# Designing a minibinder for a beetle SKP1 component protein

A tyrosine stood out on the target's mostly helical binding site, offering both a ring to pack against and a hydroxyl for hydrogen bonding. It belonged to the SKP1 component POZ domain-containing protein of Henosepilachna vigintioctopunctata.

Target sequence, possibly a single domain: MQYNSHFIVIKMPQMKLQSSDGKIFEVDMKIAKCSAFIKVILEDLGFVGQEGEGFPLSNVKSDTLEKVIKWATHHQDDPILTQNHYIYGKKRVMCIWDAEFLKENQDFLLDLMAAANYLDMKNLFDLTCEAYHQQYQDDNA

Starting minibinder: DALDLLMSFLENGDFDPDEFLDELIEDFGDDNRDEMRDLFRALRRDFNVRNEEDLIEFLTIIYRMVKEFA

Predicted structure:
């Protein structure tokens, strides 16, 4: 075993992400790993997330990526037990924070859904998909 | 099967989006199929598919969305 730390360094390792419009975001790797796509890149392929101008996310604009990071930051410590847990029937119970997040970002629902699809973020995808469908139903009621 | 249509597109480049949707919703009741078609029309307008990469992204979103509601 090779160790090279003189003390246990609890460093919050960072990853640079580059949006499609070229803005660079430095994100804790724990938060970035909310994306199953990024998690595979870092953990399974041995990729170090500190390349030059950052890892390119060619399909995610900076305003959308900012919101994705905000959502992932809030949910980074969520227990696994909240996944697909329905309390009232067959639908996921939405927490108050998520309801406010969606309300604040109504104009970004499709952008967030597409970003979640690109980044393979199942919980964000399901949340935005349900919100988009509900908005469609409300618009046609 | 809709996955077979998507895989054929990825391999051969021959694809009909309307056929893909109809295979995905084949087992839905008539009212649910009509609603899903109208929702897909709205999504096609909003998503602005201009090239093959956009089409793949759009079809992946549609597949996941149908699985959510099925």
């Amino acid at each position: 075993m090779q160790y090279n730390s003189h003390f246990i360094v609890i460093k919050m390792p960072q990853m640079k992400l580059q949006s499609s419009d070229g803005k660079i975001f430095e994100v804790d790797m724990k938060i970035a790993k909310c994306s199953a796509f990024i998690k595979v890149i870092l953990e399974d392929l041995g990729f170090v997330g500190q390349e030059g101008e950052g890892f390119p996310l060619s399909n995610v604009k900076s305003d959308t990526l900012e919101k994705v990071i905000k959502w992932a930051t809030h949910h980074q410590d969520d227990p696994i037990l909240t996944q697909n847990h329905y309390i009232y029937g067959k639908k996921r119970v939405m927490c108050i924070w998520d309801a406010e997040f969606l309300k604040e970002n109504q104009d970004f629902l499709l952008d967030l859904m597409a970003a979640a699809n690109y980044l393979d973020m199942k919980n964000l995808f399901d949340l935005t998909c349900e919100a988009y469908h509900q908005q469609y139903q409300d618009d046609n009621a | 099967d809709a996955l077979d249509l998507l895989m054929s597109f990825l391999e051969n480049g021959d694809f009909d989006p309307d056929e893909f949707l109809d295979e995905l919703i084949e087992d839905f009741g008539d009212d649910n199929r009509d609603e899903m078609r109208d929702l897909f029309r709205a999504l096609r307008r909003d998503f602005n598919v201009r090239n093959e990469e956009d089409l793949i992204e759009f079809l992946t979103i549609i597949y996941r969305m149908v699985k959510e509601f099925a």

The 70-residue binder met the target through its third and fourth helices; residues numbered above 70 are always the target's. All structures and binding effects here were predictions, presumably reasonable guesses, and none was measured. Each round applied substitutions to the baseline, the best design so far.

## Round 1: I61H/R64E

On helix 4, I61 lay against target A114, N117 and F125, while R64 hydrogen-bonded to N117 and formed a salt bridge with D120. According to the prediction, the variant bound far worse than the baseline. No reliable pose emerged. A carboxylate facing D120, or a polar ring on a greasy patch, could have been responsible.

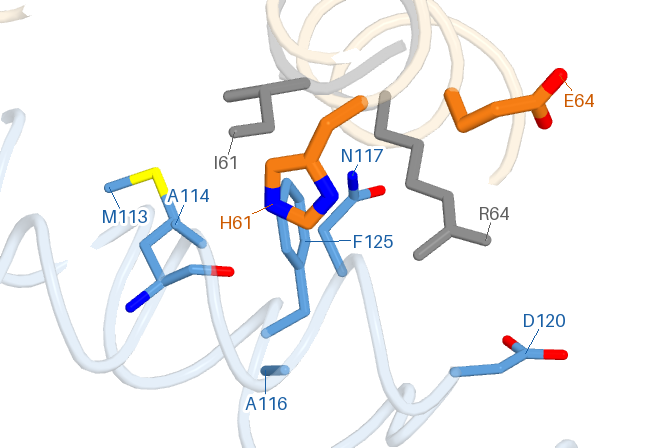
I61H/R64E overlaid on the earlier pose near target N117, D120 and F125, with old side chains gray, new ones orange and target residues blue. Throughout, dashed lines are the polar contacts of just the one model drawn; some don't hold up in repeat predictions, and the text doesn't count them.

## Round 2: T60Q/E68F

Also on helix 4, T60 grazed target N117, and E68 touched C129 and the like-charged D126. The computed outcome was strongly positive for binding, and both substitutions were kept. Q60 hydrogen-bonded to N117, while F68 covered D126, C129 and E130. Glutamine's longer reach and the exchange of charge repulsion for ring packing may both have helped.

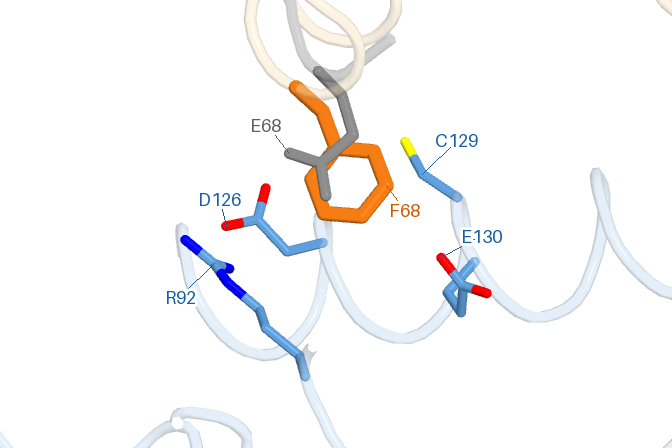
E68F beside target D126, C129 and E130.

## Round 3: A2P/N32D/E35Y

A2 on helix 1 and N32 on helix 3 had no lasting target contact, whereas E35 hydrogen-bonded to H133. The expected effect on affinity was beneficial, and all three entered the baseline. Y35 retained that bond and added packing against H133 and Y136. This seemed the likeliest contribution, although P2 and D32 could have acted indirectly.

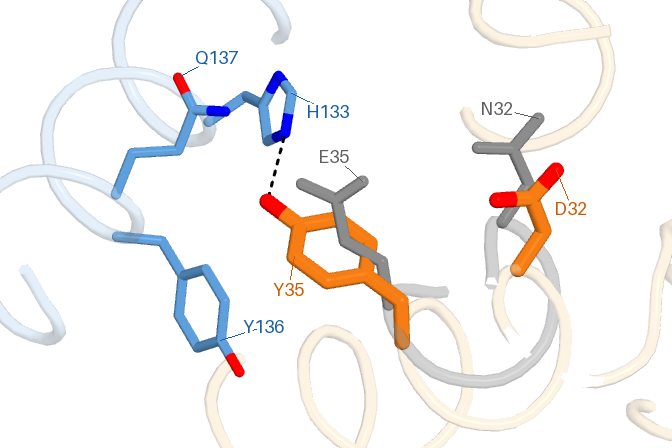
E35Y/N32D with target H133, Y136 and Q137.

## Round 4: D46I/Q60T/F68N

D46 on helix 3 hydrogen-bonded to target Y132, Q60 bonded to N117, and F68 covered the C129 patch. The variant was predicted to bind far worse. Both bonds disappeared and the binder shifted. I46 found L110 and D111, but N68 held only D126, suggesting that a small amide could not replace the ring.

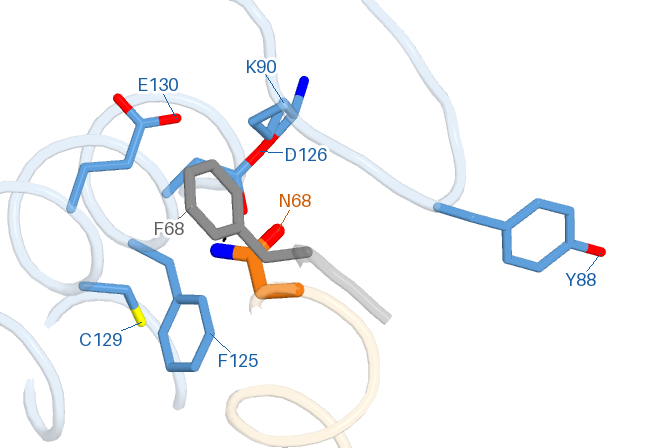
F68N near target D126, C129 and E130.

## Round 5: D38G/F47M

On helix 3, D38 brushed target Y136, and F47 rested on L110, M113 and A114. Computed against the baseline, binding was about flat, and neither substitution was adopted. M47 only skimmed L110, while the backbone of binder L39 gained a bond to Y136. An aromatic ring at 47 appeared dispensable.

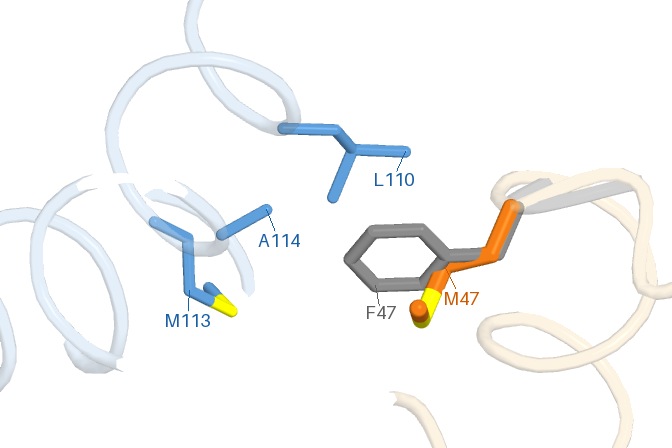
F47M beside target L110, M113 and A114.

## Round 6: L39M/E57R/R64I

L39 sat against target Y132 and Y136, E57 lightly touched target N59, A114 and N117, and R64 paired with D120. The modelled effect on affinity was severely detrimental. The binder could not be placed confidently. Isoleucine's inability to replace arginine's polar bonds was one plausible cause.

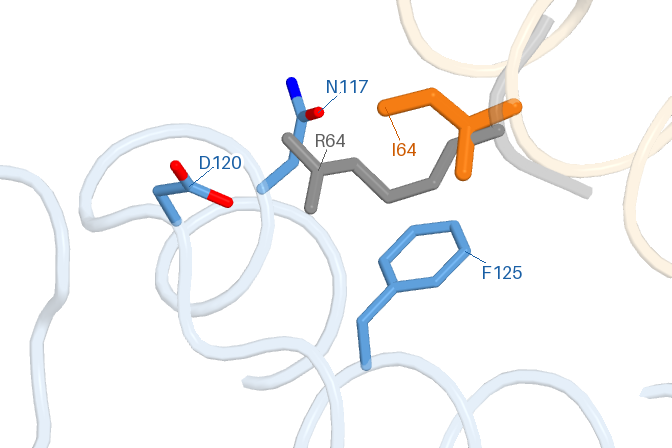
R64I near target N117, D120 and F125.

## Round 7: L43T/F68Y

L43 contacted target Y132, and F68 lay across D126, C129 and E130. The prediction had the variant binding much like the baseline, which stayed. T43 hydrogen-bonded to Y132, and Y68 to R92 and E130. Binder F47 and I61 lost contact with M113, perhaps offsetting the new bonds.

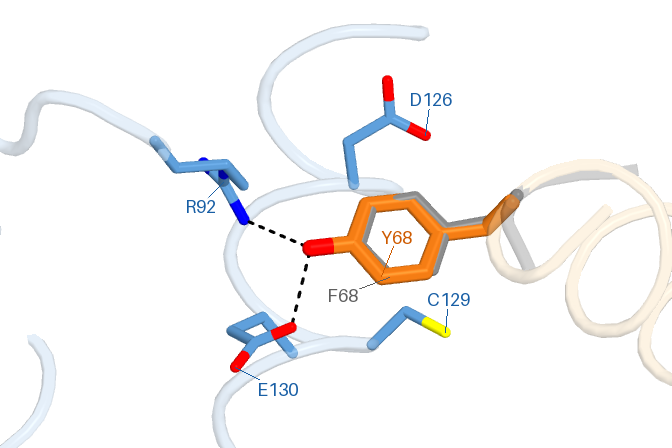
F68Y among target R92, D126, C129 and E130.

## Round 8: F47Q/E57Q/I61Y

F47 and I61 shared target M113 and A114, with E57 at the margin. The computed outcome was strongly negative for binding. No dependable pose was found. Glutamine may have been too polar for this patch, or tyrosine too bulky for the space at 61.

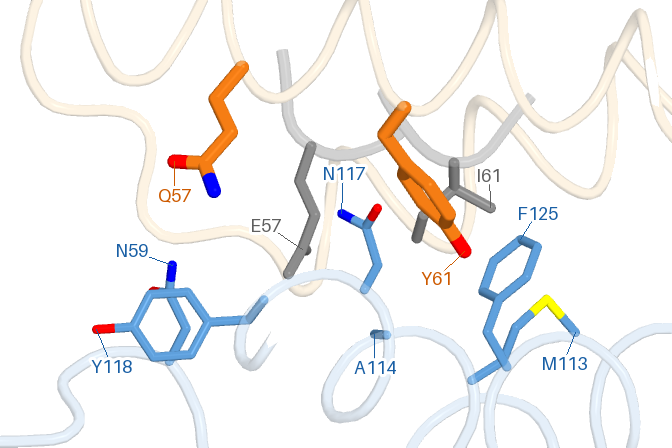
I61Y/E57Q near target N59, A114, N117 and F125.

## Round 9: Q60K/M65E/F68L

Q60 bonded to target N117, M65 nestled among M113, F125 and C129, and F68 covered the adjoining patch. Predicted affinity suffered greatly. In a shifted pose, K60 and L68 made no stable contact, and E65 kept only C129. Placing a charge among hydrophobic residues was probably costly.

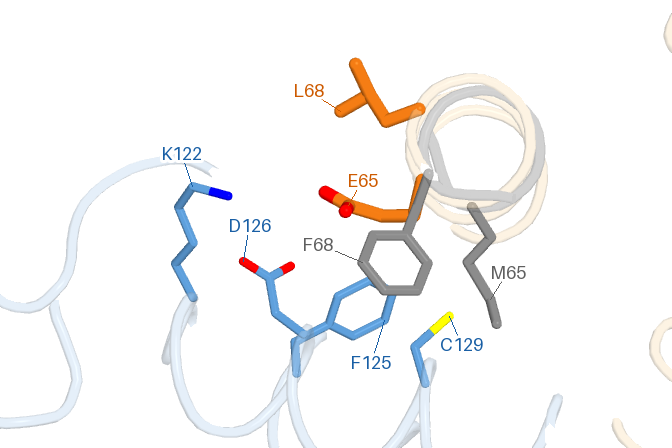
F68L/M65E near target F125, D126 and C129, with the old binder overlaid on the new pose.

## Round 10: L39Y/Q60N/R64M/F68Y

L39 touched target Y132 and Y136, Q60 and R64 held N117, and F68 reached E130. According to the prediction, binding was far worse. Both new tyrosines made contacts, but N60 scarcely reached N117, and M64 retained only F125. The lost bonds to N117 and D120 likely outweighed any gains.

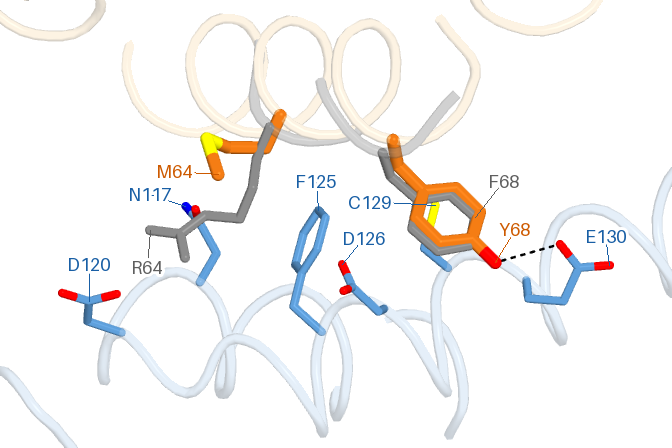
F68Y/R64M with target N117, D120, F125 and E130.

## Round 11: D14N/F15L/R45K/F47M

Loop residues D14 and F15 and helix 3's R45 lacked steady target contacts, while F47 touched L110, M113 and A114. Computed binding improved, and all four substitutions were carried forward. M47 touched only L110, and binder I61 lost some packing, so the contacts did not explain the gain. F47M had brought no benefit alongside D38G.

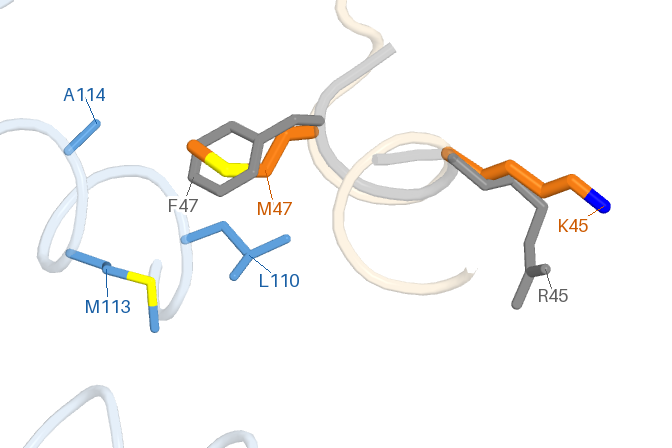
F47M/R45K with target L110, M113 and A114.

## Round 12: Y35R/M47G/F69Y

Y35 now hydrogen-bonded to target H133 and Q137, M47 touched L110, and F69 lay on C129 and H133. The expected effect on affinity was very detrimental. The binder shifted, R35 lost both bonds, and G47 left L110, although Y69 gained hydrogen bonds. Glycine may also have loosened helix 3.

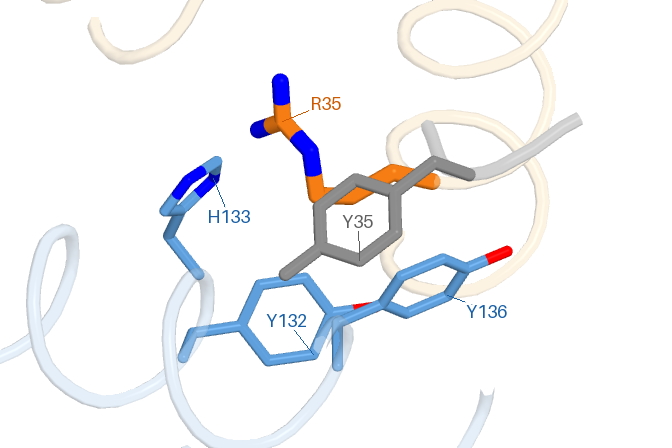
Y35R near target Y132, H133 and Y136, with the old binder overlaid on the new pose.

## Round 13: A42W/L43M/R64L

A42 touched target Y136, L43 spanned L110 and Y132, and R64 bonded to N117 and D120. The variant was predicted to bind far more weakly. W42 reached Y132, Q135 and Y136, but the pose moved and L64 made no polar bonds. Tryptophan's bulk possibly displaced a binder that had also lost its arginine anchor.

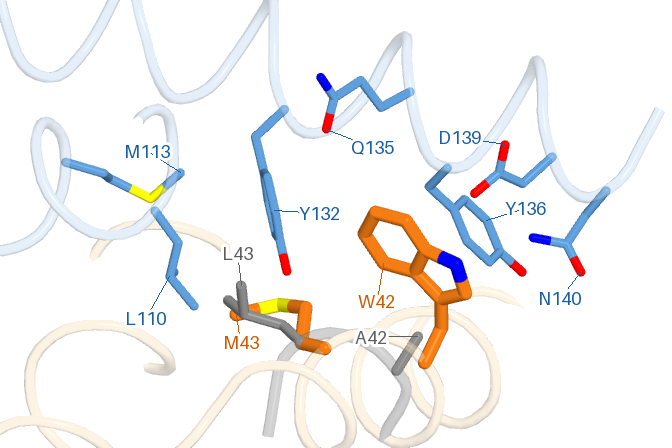
A42W/L43M near target L110, Y132, Q135 and Y136.

## Round 14: D38F/L39Y

D38 grazed target Y136, while L39 fitted against Y132, H133 and Y136. The computed result was sharply negative for binding. With no trustworthy pose, the cause stayed uncertain. Y39 had found room in round 10, so any crowding may have involved the two rings together.

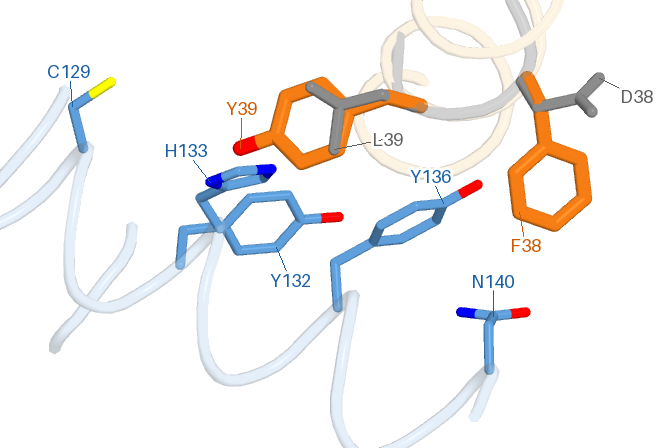
L39Y/D38F overlaid on the earlier pose near target Y132, H133 and Y136.

## Round 15: D38Y/L43I/M47L/F69W

D38 bordered target Y136, L43 and M47 shared L110, and F69 met C129 and H133. Modelled affinity fell steeply. W69 and L47 kept their partners and Y38 leaned on Y136, but I43 lost L110, and binder D46 lost its Y132 bond. Altered side-chain shapes perhaps unseated helix 3.

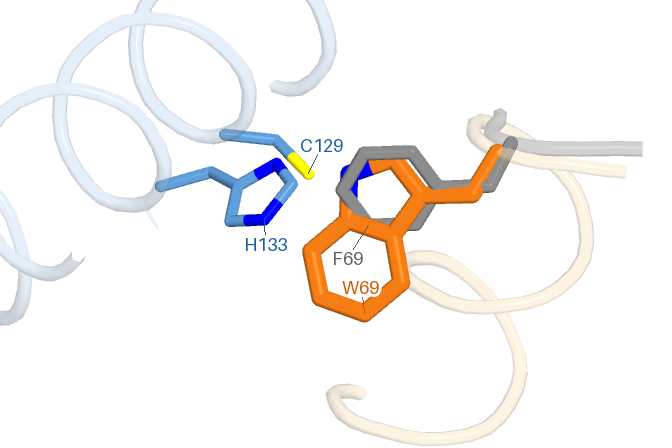
F69W beside target C129 and H133.

## Round 16: L43A/R64T

L43 bridged target L110 and Y132, and R64 engaged N117, D120 and F125. The prediction put binding far below the baseline's. No convincing placement remained, presumably because the shorter side chains weakened the hold of both helices at once.

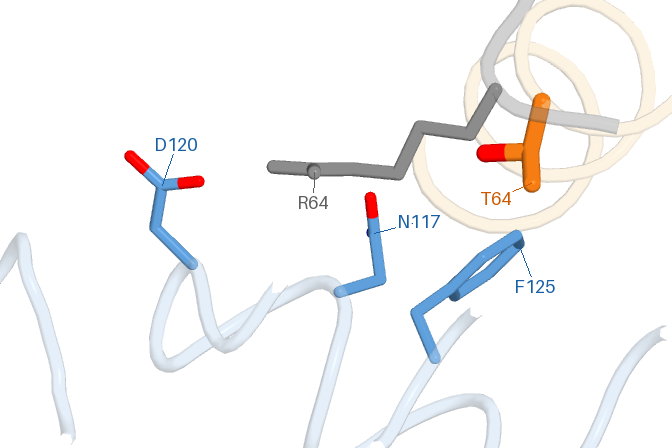
R64T overlaid on the earlier pose near target N117, D120 and F125.

## Round 17: Y35H/F69Q

Y35 and F69 both packed against target H133. The computed outcome was heavily negative for binding. H35 still hydrogen-bonded to H133 but lost Q137, and Q69 only brushed C129. Neither packed against H133, suggesting that covering this histidine mattered beyond bonding to it.

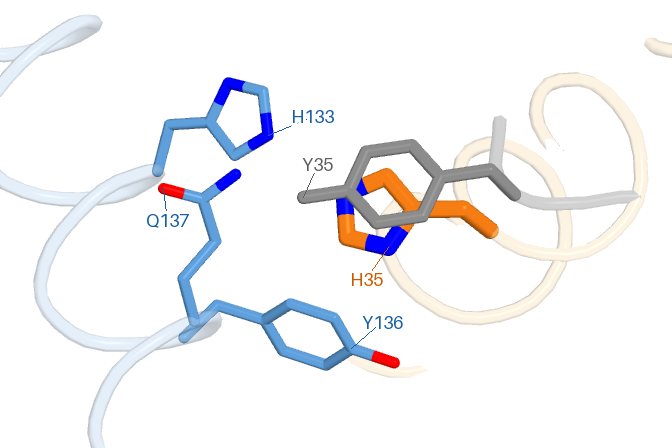
Y35H with target H133, Y136 and Q137.

## Round 18: Y35W/A42D/M65H/F68H

Y35 and A42 shared target Y136, while M65 and F68 shared C129. The expected effect on affinity was a large loss. The pose shifted, with W35 still on H133 and D42 bonding to Y132. H65 kept only F125 and H68 moved to K122, so reduced hydrophobic cover around C129 probably contributed.

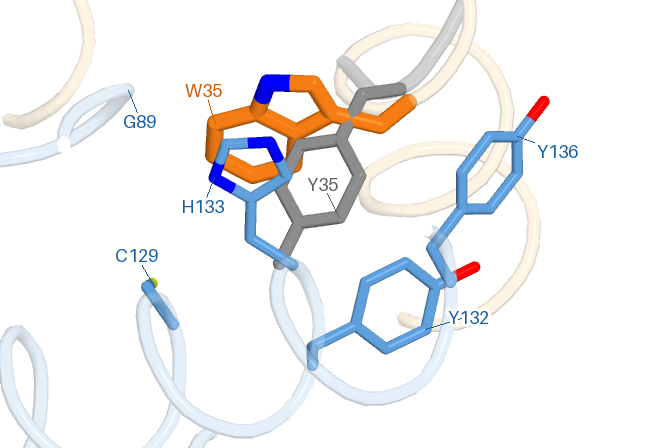
Y35W near target Y132, H133 and Y136, with the old binder overlaid on the new pose.

## Round 19: L39F/L43F/F68W

L39 and L43 flanked target Y132, and F68 covered D126, C129 and E130. According to the prediction, the variant bound worse than the baseline. F43 added M113 and W68 added H133, but binder R64 lost its bond to the N117 backbone, and F69 left C129. The larger rings may have gained contacts at their neighbours' expense.

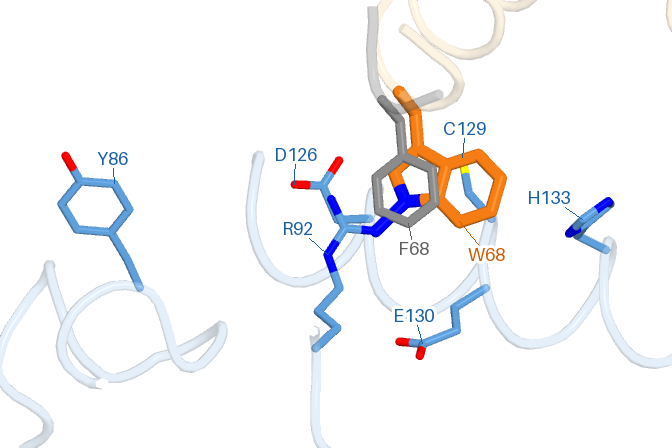
F68W near target D126, C129, E130 and H133.

## The final design: A2P/D14N/F15L/N32D/E35Y/R45K/F47M/T60Q/E68F

The best design came from round 11 and included the substitutions of rounds 2 and 3. It was predicted to bind far better than the start, with a confidently modelled interface.

Final sequence: DPLDLLMSFLENGNLDPDEFLDELIEDFGDDDRDYMRDLFRALRKDMNVRNEEDLIEFLQIIYRMVKFFA

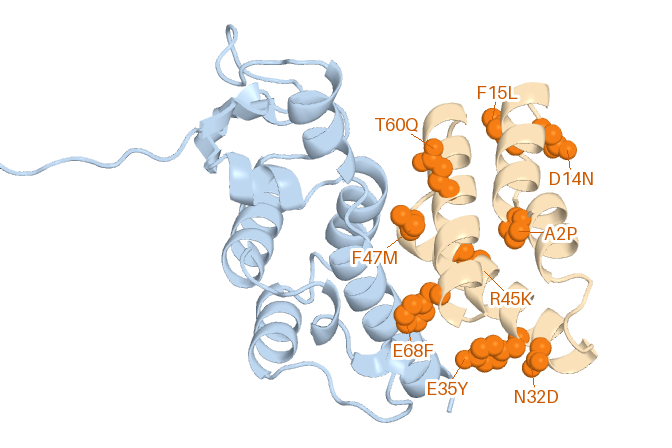
The final complex, with the target pale blue, the binder pale orange and side chains that differ from the start as orange spheres.

## What the target wanted

Substitutions always came in groups, so preferences at single positions remained inferences. On binder helix 4, the predictions favored arginine at 64 for target D120 and N117, glutamine at 60 to reach N117, and hydrophobic I61 and M65 against F125. Position 68 suited phenylalanine, or possibly tyrosine, over D126, C129 and E130.

Around target H133, they favored tyrosine at 35 and phenylalanine at 69. Along helix 3, they favored leucines at 39 and 43 around Y132, aspartate at 46 to bond with it, a small alanine at 42 beside Y136, and methionine or phenylalanine at 47 on L110.

The changes to avoid, by these predictions, were replacing R64, putting acids opposite D120 or D126, introducing polar groups at 61 or 65, and crowding 39, 42 and 43 with large rings.